# Editing a minibinder against a bacterial DUF86 domain-containing protein

Target, a bacterial DUF86 domain-containing protein: MDTVILAEKLESLRRCIKRIEQKKPDNVDQLKQDIDLQDILVLNLTRAVQLSVDIGSHIVSHTDHAAPQTMGRVFTLLQEIGAISASTCHRLIKAVGFRNVAIHQYEVINWAIVYAVCERSIQDFRQFALEISRYAGL

Starting minibinder: SMMSAKKFRSLLLQLIKAVRDSDTKGAAKLANQLVDAIEKADKETLEKYLAAAEEVKEDVLENSDLENEGTTMILFYLSSFADIIRSKLAQ

Predicted starting complex, target first:
Amino acid sequence: MDTVILAEKLESLRRCIKRIEQKKPDNVDQLKQDIDLQDILVLNLTRAVQLSVDIGSHIVSHTDHAAPQTMGRVFTLLQEIGAISASTCHRLIKAVGFRNVAIHQYEVINWAIVYAVCERSIQDFRQFALEISRYAGL
Amino acid sequence: SMMSAKKFRSLLLQLIKAVRDSDTKGAAKLANQLVDAIEKADKETLEKYLAAAEEVKEDVLENSDLENEGTTMILFYLSSFADIIRSKLAQ
């Protein structure tokens, strides 16, 4: 695997996480009332999911495994090769679920659900980045 | 009045079916009903809702392909309801 490319993707992921952390509202009502905040948070959450998939796909492409057919398979393969824990795998599969819902239902998305995602996702993505960094020796 | 735990579980199962049938509008509507029920429930009722959500989530984890997109969406919804319930119980 190309560790320069991986480090660049990890840095992009860290910036997305930092943006989510900086913009996370104090409560659901603030989120419901602010269309710009809604857009910023959903964009960065979905981008963080995509970056995590890109990181995993880069690593998996340097193994003997077949190319994953779904985003969820990227994370189950990462777990199989020992790059991430089972707990991190399940949390990132949940994040893929959010991204899939957000793409198809943005206009009717429930903002209490998005708020809960913001509360938990920062740690989930940071733990993923940490485990990948350890695996790659970064 | 508050939604019964039996009805809440029924809506969880209907949500799972809606996702599996690619009924995105139906899934969104059911998710809104479930969140509304959580917001209106007292502590005793919330504990029953949480037990139902966790039991249904465990069943999905045991009996579904984690790589399937529909399964990822179902797990996202179930985990989100559990997270919202836990947050409300912590208040």

All structures and binding effects described here were predicted by computation, and none is an experimental finding.

## Step 1: M73L/S80A

Both edits fell in binder helix 4, where M73 lay against target N100 and V101, and S80 against target I113. Predicted binding was reduced, so the starting design remained the parent.

A80 still touched I113, but L73 kept only V101. Binder T72 also lost target V96 and N100, and binder Y77 lost V101. Branched leucine may have fitted less well than flexible methionine, although S80A could have contributed.

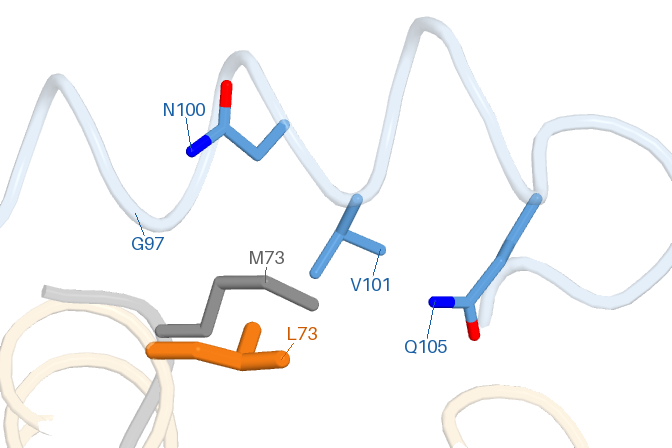
M73L near target G97, N100, V101 and Q105, with the old side chain gray, the new one orange and target residues blue. Here and below, any dashes link polar atoms that lie close in one sampled model; the description keeps to bonds found in a majority of the models.

## Step 2: T72I

In helix 4, binder T72 packed against target I93 and V96 and hydrogen-bonded to N100. The calculation showed no preference for isoleucine, and the parent was kept.

I72 preserved the hydrophobic contacts but had no hydroxyl for the hydrogen bond. Binder E69 formed one with N100 instead, which may have compensated.

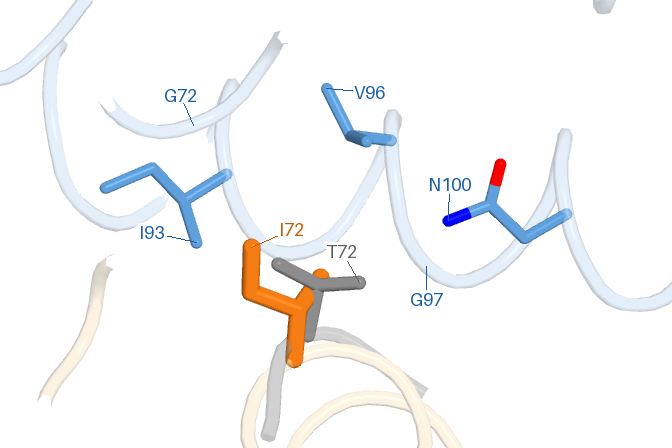
T72I beside target I93, V96 and N100.

## Step 3: Y77L/S79D

Binder Y77, in helix 4, rested on target V101 and I113 and hydrogen-bonded to Q105, while nearby S79 touched target K94. The pair was strongly disfavored by the calculation and was dropped.

D79 gained a salt bridge to K94, but L77 only grazed I113. Leucine lacks tyrosine's reach and hydroxyl, so lost contact at 77 was a likely cause, though neither edit was tested alone.

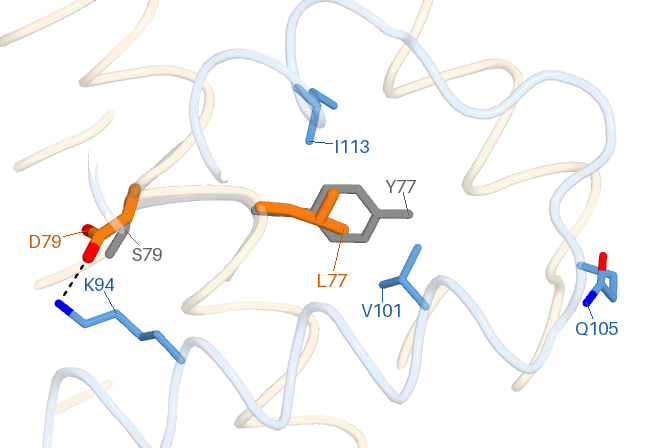
Y77L/S79D with target K94, V101, Q105 and I113.

## Step 4: A31E/Y77W

This step paired an edit at binder A31, which brushed target I113 from helix 2, with another replacement of Y77, the partner of target V101, I113 and Q105. Predicted binding was reduced, and neither edit was retained.

E31 packed against target N110 and I113 and hydrogen-bonded to the N110 backbone. W77 touched V101 and Q105 but lost I113 and the hydrogen bond. The larger ring may have fitted poorly, or a charge beside hydrophobic I113 may have been costly.

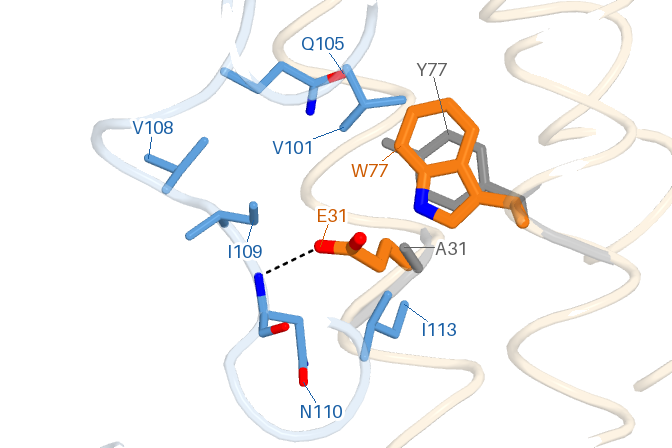
A31E/Y77W among target V101, Q105, N110 and I113.

## Step 5: A27E

Binder A27, in helix 2, made only glancing contact with target Q105. With glutamate there, predicted binding was unchanged, and the parent stayed.

E27 packed against Q105 and hydrogen-bonded to it. Such a bond often gains little because both groups give up bonds to water, which may have been the case here.

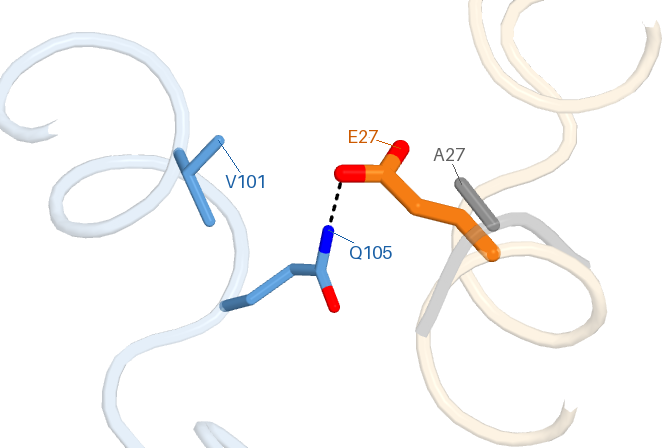
A27E near target V101 and Q105.

## Step 6: E39S/E67Y

Binder E39, in helix 2, hardly reached target A112. Binder E67, in the loop before helix 4, packed against target R73 and formed a salt bridge with it, hydrogen-bonded to target T76, and made a backbone hydrogen bond to target T70. The calculation disfavored the pair, which was discarded.

S39 had no lasting contact. Y67 kept the backbone bond and lay against target T76 and I93, but left R73. Farther away, binder S80 lost target I113 and binder I84 lost A112. Either the departure from R73 or this looser packing could have mattered.

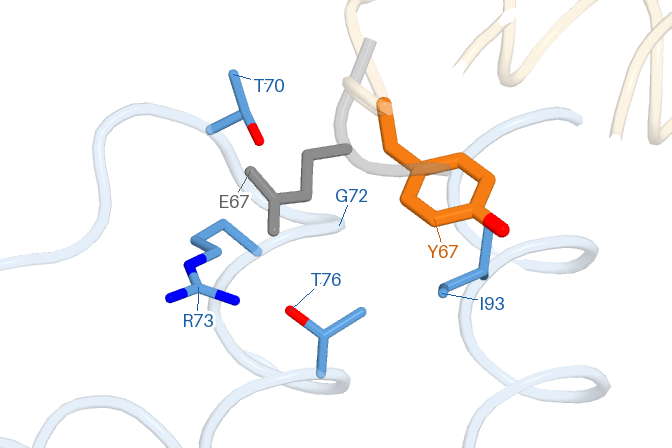
E67Y with target T70, R73, T76 and I93.

## Step 7: E69A/S79D

Within helix 4, binder E69 lay against target N100 and S79 against target K94. Predicted binding was reduced, leaving the parent in place.

D79 again bridged to K94, but A69 scarcely reached N100, and binder T72 lost target V96 and N100. Shortening residue 69 may have loosened this end of the helix, although aspartate could have carried its own cost. Since step 3 shared S79D, its larger predicted loss suggested that Y77L was more damaging than E69A.

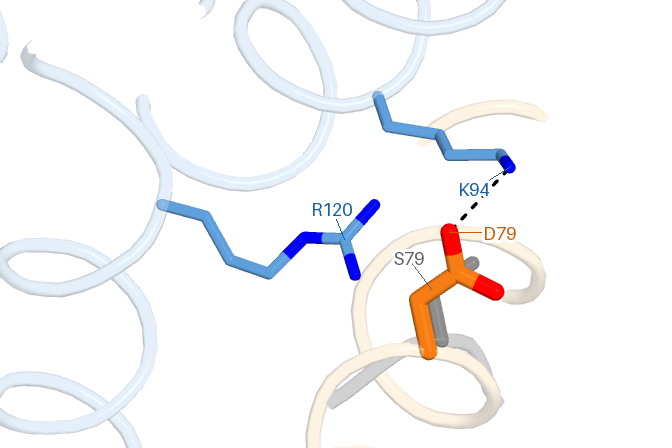
S79D near target K94 and R120.

## Step 8: T24H/K57D

Binder T24, in helix 2, touched target Q105, whereas K57, in helix 3, had no steady partner on the target. Predicted binding was improved, and T24H/K57D became the parent.

H24 packed against target H104, and D57 formed a salt bridge with target K94. Binder L75 also gained contact with K94, and binder S80 hydrogen-bonded to target R120. Removing a positive charge near K94 plausibly helped, but the two edits were not separated.

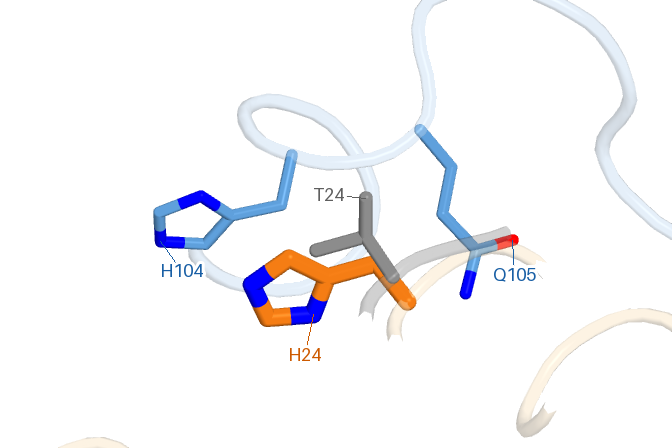
T24H beside target H104 and Q105.

## Step 9: L61F

In helix 3, binder L61 rested against target H90. The edit was neither favored nor disfavored by the calculation and was not carried forward.

F61 made the same contact, so the ring apparently offered little over leucine. The salt bridge from binder D57 to target K94 disappeared, hinting that this bond was not essential.

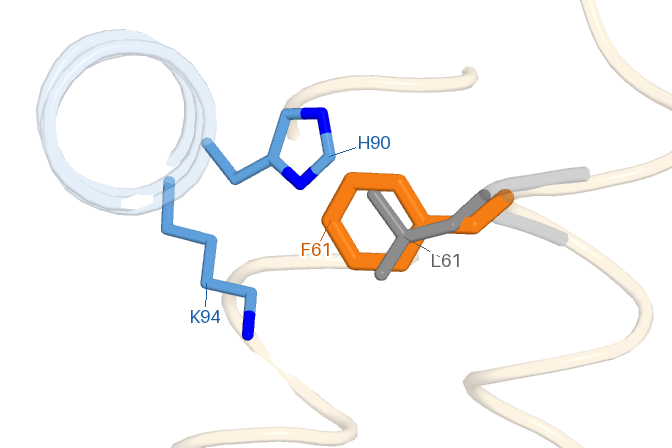
L61F near target H90 and K94.

## Step 10: L66I

Binder L66 reached target I93 from the loop before helix 4. Isoleucine left predicted binding unchanged, and the parent was retained.

I66 held I93 and added target T76. The two isomers probably covered this hydrophobic spot about equally well.

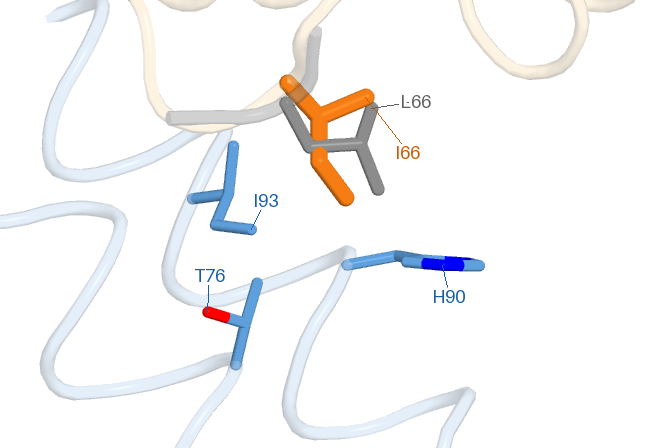
L66I with target T76, H90 and I93.

## Step 11: K25Q/Y49M

Neither binder K25, in helix 2, nor Y49, in helix 3, consistently touched the target. Predicted binding was unchanged, so both edits were left behind.

Q25 and M49 made no steady contacts either, as expected for positions outside the interface.

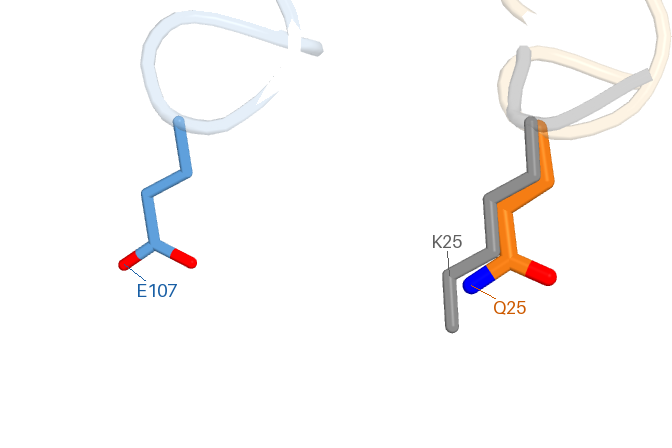
K25Q and target E107.

## Step 12: T72N/S87K

These helix 4 edits replaced binder T72, which touched target I93 and V96 and hydrogen-bonded to N100, and S87, which just grazed target E119. The calculation rated the pair level with the parent, which stayed.

N72 kept the packing without the hydrogen bond, and K87 formed a salt bridge with E119. A gain and a loss may have cancelled, or both may have been minor. As in step 2, the threonine hydroxyl appeared dispensable.

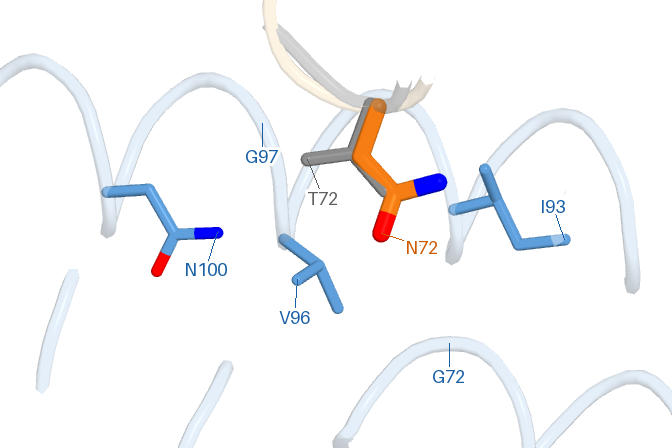
T72N beside target I93, V96 and N100.

## Step 13: E39I

Binder E39, on the fringe of the interface in helix 2, barely met target A112. Predicted binding was unchanged by isoleucine, and the edit was not kept.

I39 found no steady partner, so its hydrophobicity probably went unused. This tolerance suggested, without proving it, that E67Y had been the costlier edit in step 6.

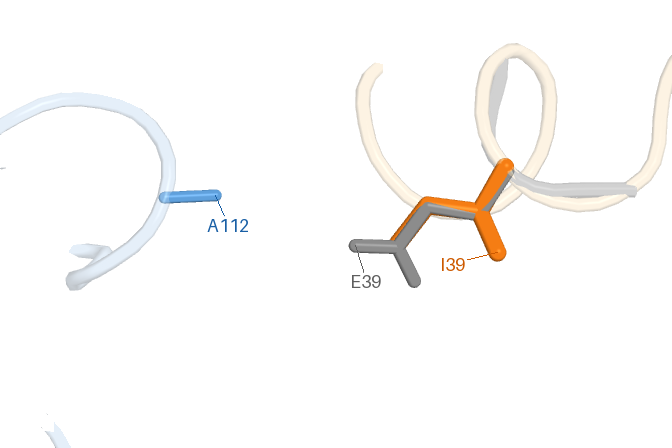
E39I and target A112.

## Step 14: E67W/Y77N

Binder loop residue E67 engaged target T70, R73 and T76, while Y77 in helix 4 engaged target V101, Q105 and I113. Predicted binding was sharply reduced, and the parent stood.

W67 kept the backbone bond to T70 and packed against R73, but lost the salt bridge and the bond to T76. N77 made only faint contact with V101 and I113. A short polar side chain probably left that hydrophobic patch poorly covered, echoing step 3, though the tryptophan may have shared the blame.

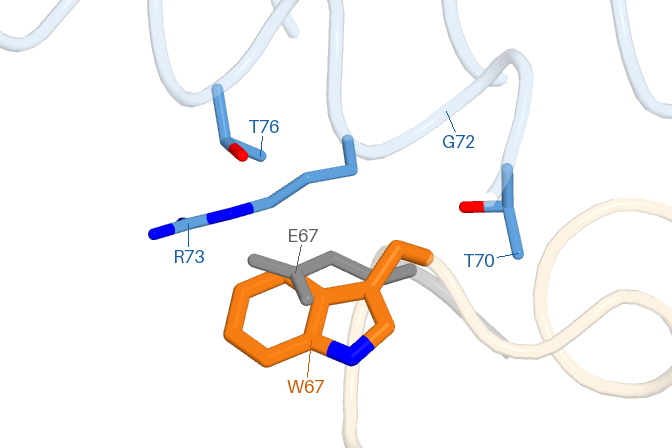
E67W with target T70, R73 and T76.

## Step 15: D57Q/E67Q

Both edits removed a negative charge from the binder: D57 in helix 3 had bridged to target K94, and loop residue E67 to target R73. Predicted binding was unchanged, and the parent kept both acids.

Q57 hydrogen-bonded to K94. Q67 retained the backbone bond to target T70 and the packing on R73, though not the bond to T76. Neither salt bridge therefore seemed necessary. The aromatics tried at 67 may have had trouble with shape more than charge, and any benefit at 57 may have come from removing lysine.

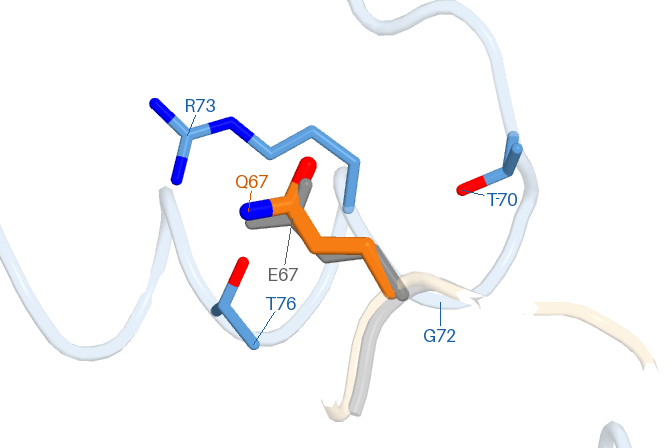
E67Q with target T70, R73 and T76.

## Step 16: F76M

Binder F76, in the middle of helix 4, sat against target G97, F98, V101, I113 and V117. Methionine was favored by the calculation, and the edit joined T24H/K57D in the new parent.

M76 kept these contacts except V117, and binder M73 gained target G97. The contacts alone did not explain the result. Glycine leaves room for a close approach, and flexible methionine may have let the helix settle there better than a rigid ring did.

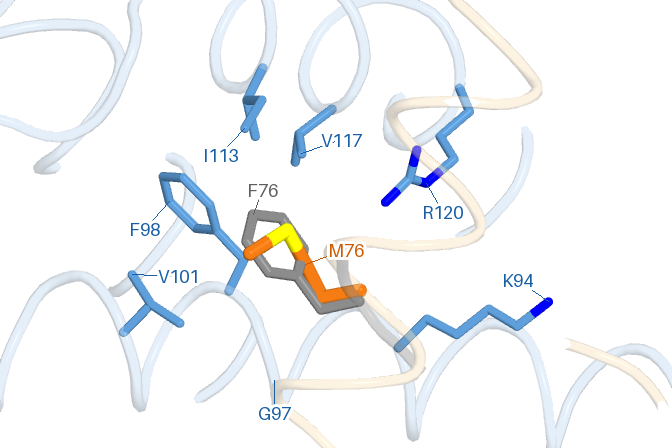
F76M among target G97, F98, V101, I113 and V117.

## Step 17: E69N

In this parent, binder E69 at the start of helix 4 packed against target N100 and H104 and hydrogen-bonded to H104. Asparagine left predicted binding unchanged and was not adopted.

N69 gave up H104 but hydrogen-bonded to N100. One polar contact apparently substituted for another, something the alanine side chain in step 7 could not offer.

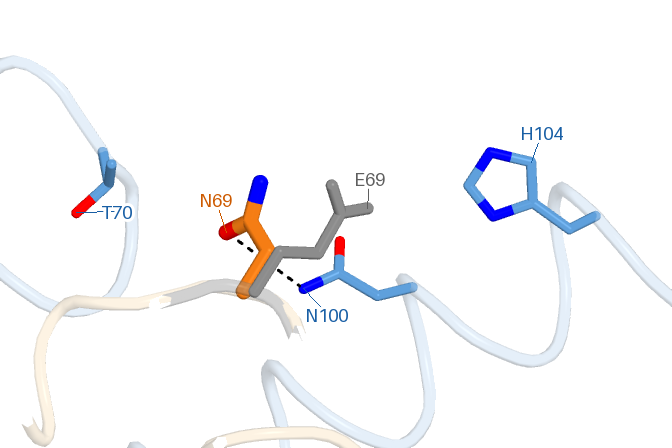
E69N near target N100 and H104.

## Step 18: S79N

Binder S79, in helix 4, now both touched target K94 and hydrogen-bonded to it. The calculation favored neither residue, so serine stayed.

N79 lost the hydrogen bond but packed against both K94 and target R120, perhaps an even trade between these long basic side chains.

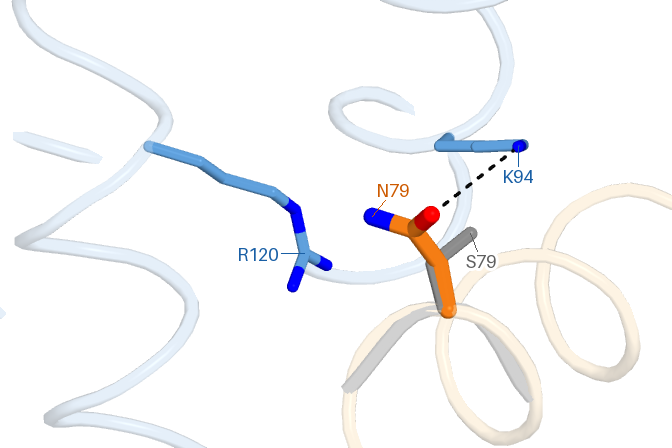
S79N with target K94 and R120.

## The final design

The best design carried T24H/K57D/F76M. Its predicted binding was greatly improved over the start, and its interface was modelled with confidence.

Final minibinder: SMMSAKKFRSLLLQLIKAVRDSDHKGAAKLANQLVDAIEKADKETLEKYLAAAEEVDEDVLENSDLENEGTTMILMYLSSFADIIRSKLAQ

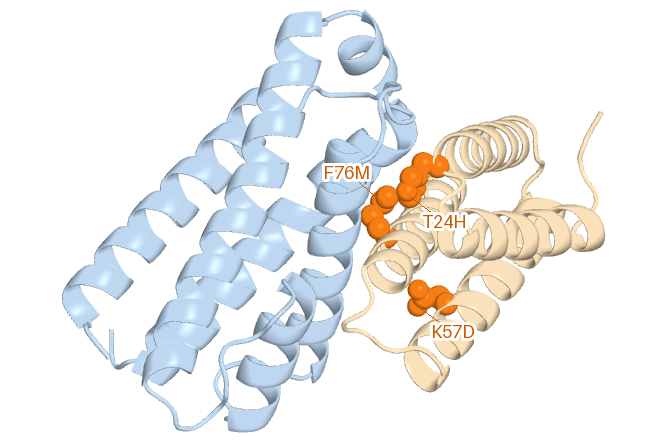
The final complex, with the target pale blue, the binder pale orange and the side chains that differ from the start as orange spheres.

## What this target wants from a binder

The predictions favored a helix laid closely over target G97, F98, V101 and I113, with binder positions 73, 76 and 77 at its center. Methionine beat phenylalanine at 76, the only gain traced to a single edit. Methionine at 73 and tyrosine at 77 appeared worth keeping. Every design that replaced them was disfavored, most strongly with leucine or asparagine at 77, although each also carried a second edit.

Around this center, binder V35 and I84 added hydrophobic cover on target I113. Target I93 accepted leucine or isoleucine at binder 66 and threonine, isoleucine or asparagine at 72, while target H90 accepted leucine or phenylalanine at 61.

At the rim, the predictions favored polar side chains without requiring particular salt bridges. Aspartate or glutamine suited binder 57, opposite target K94, and glutamate or glutamine suited 67, opposite target R73. Glutamate or asparagine served at 69, and serine or asparagine at 79. Histidine at 24 arrived with a predicted gain, but its share was unresolved and it was not a steady contact in the final model. Binder N32 bonded to target N110 and binder D83 to target R120, though neither was varied.

Aromatics at binder 67, alanine at 69 and aspartate at 79 appeared only in disfavored pairs and are best treated with caution. New polar bonds from 27 or 87 brought no net predicted gain, so the calculations gave more reason to refine the central hydrophobic fit than to add bonds at the edge.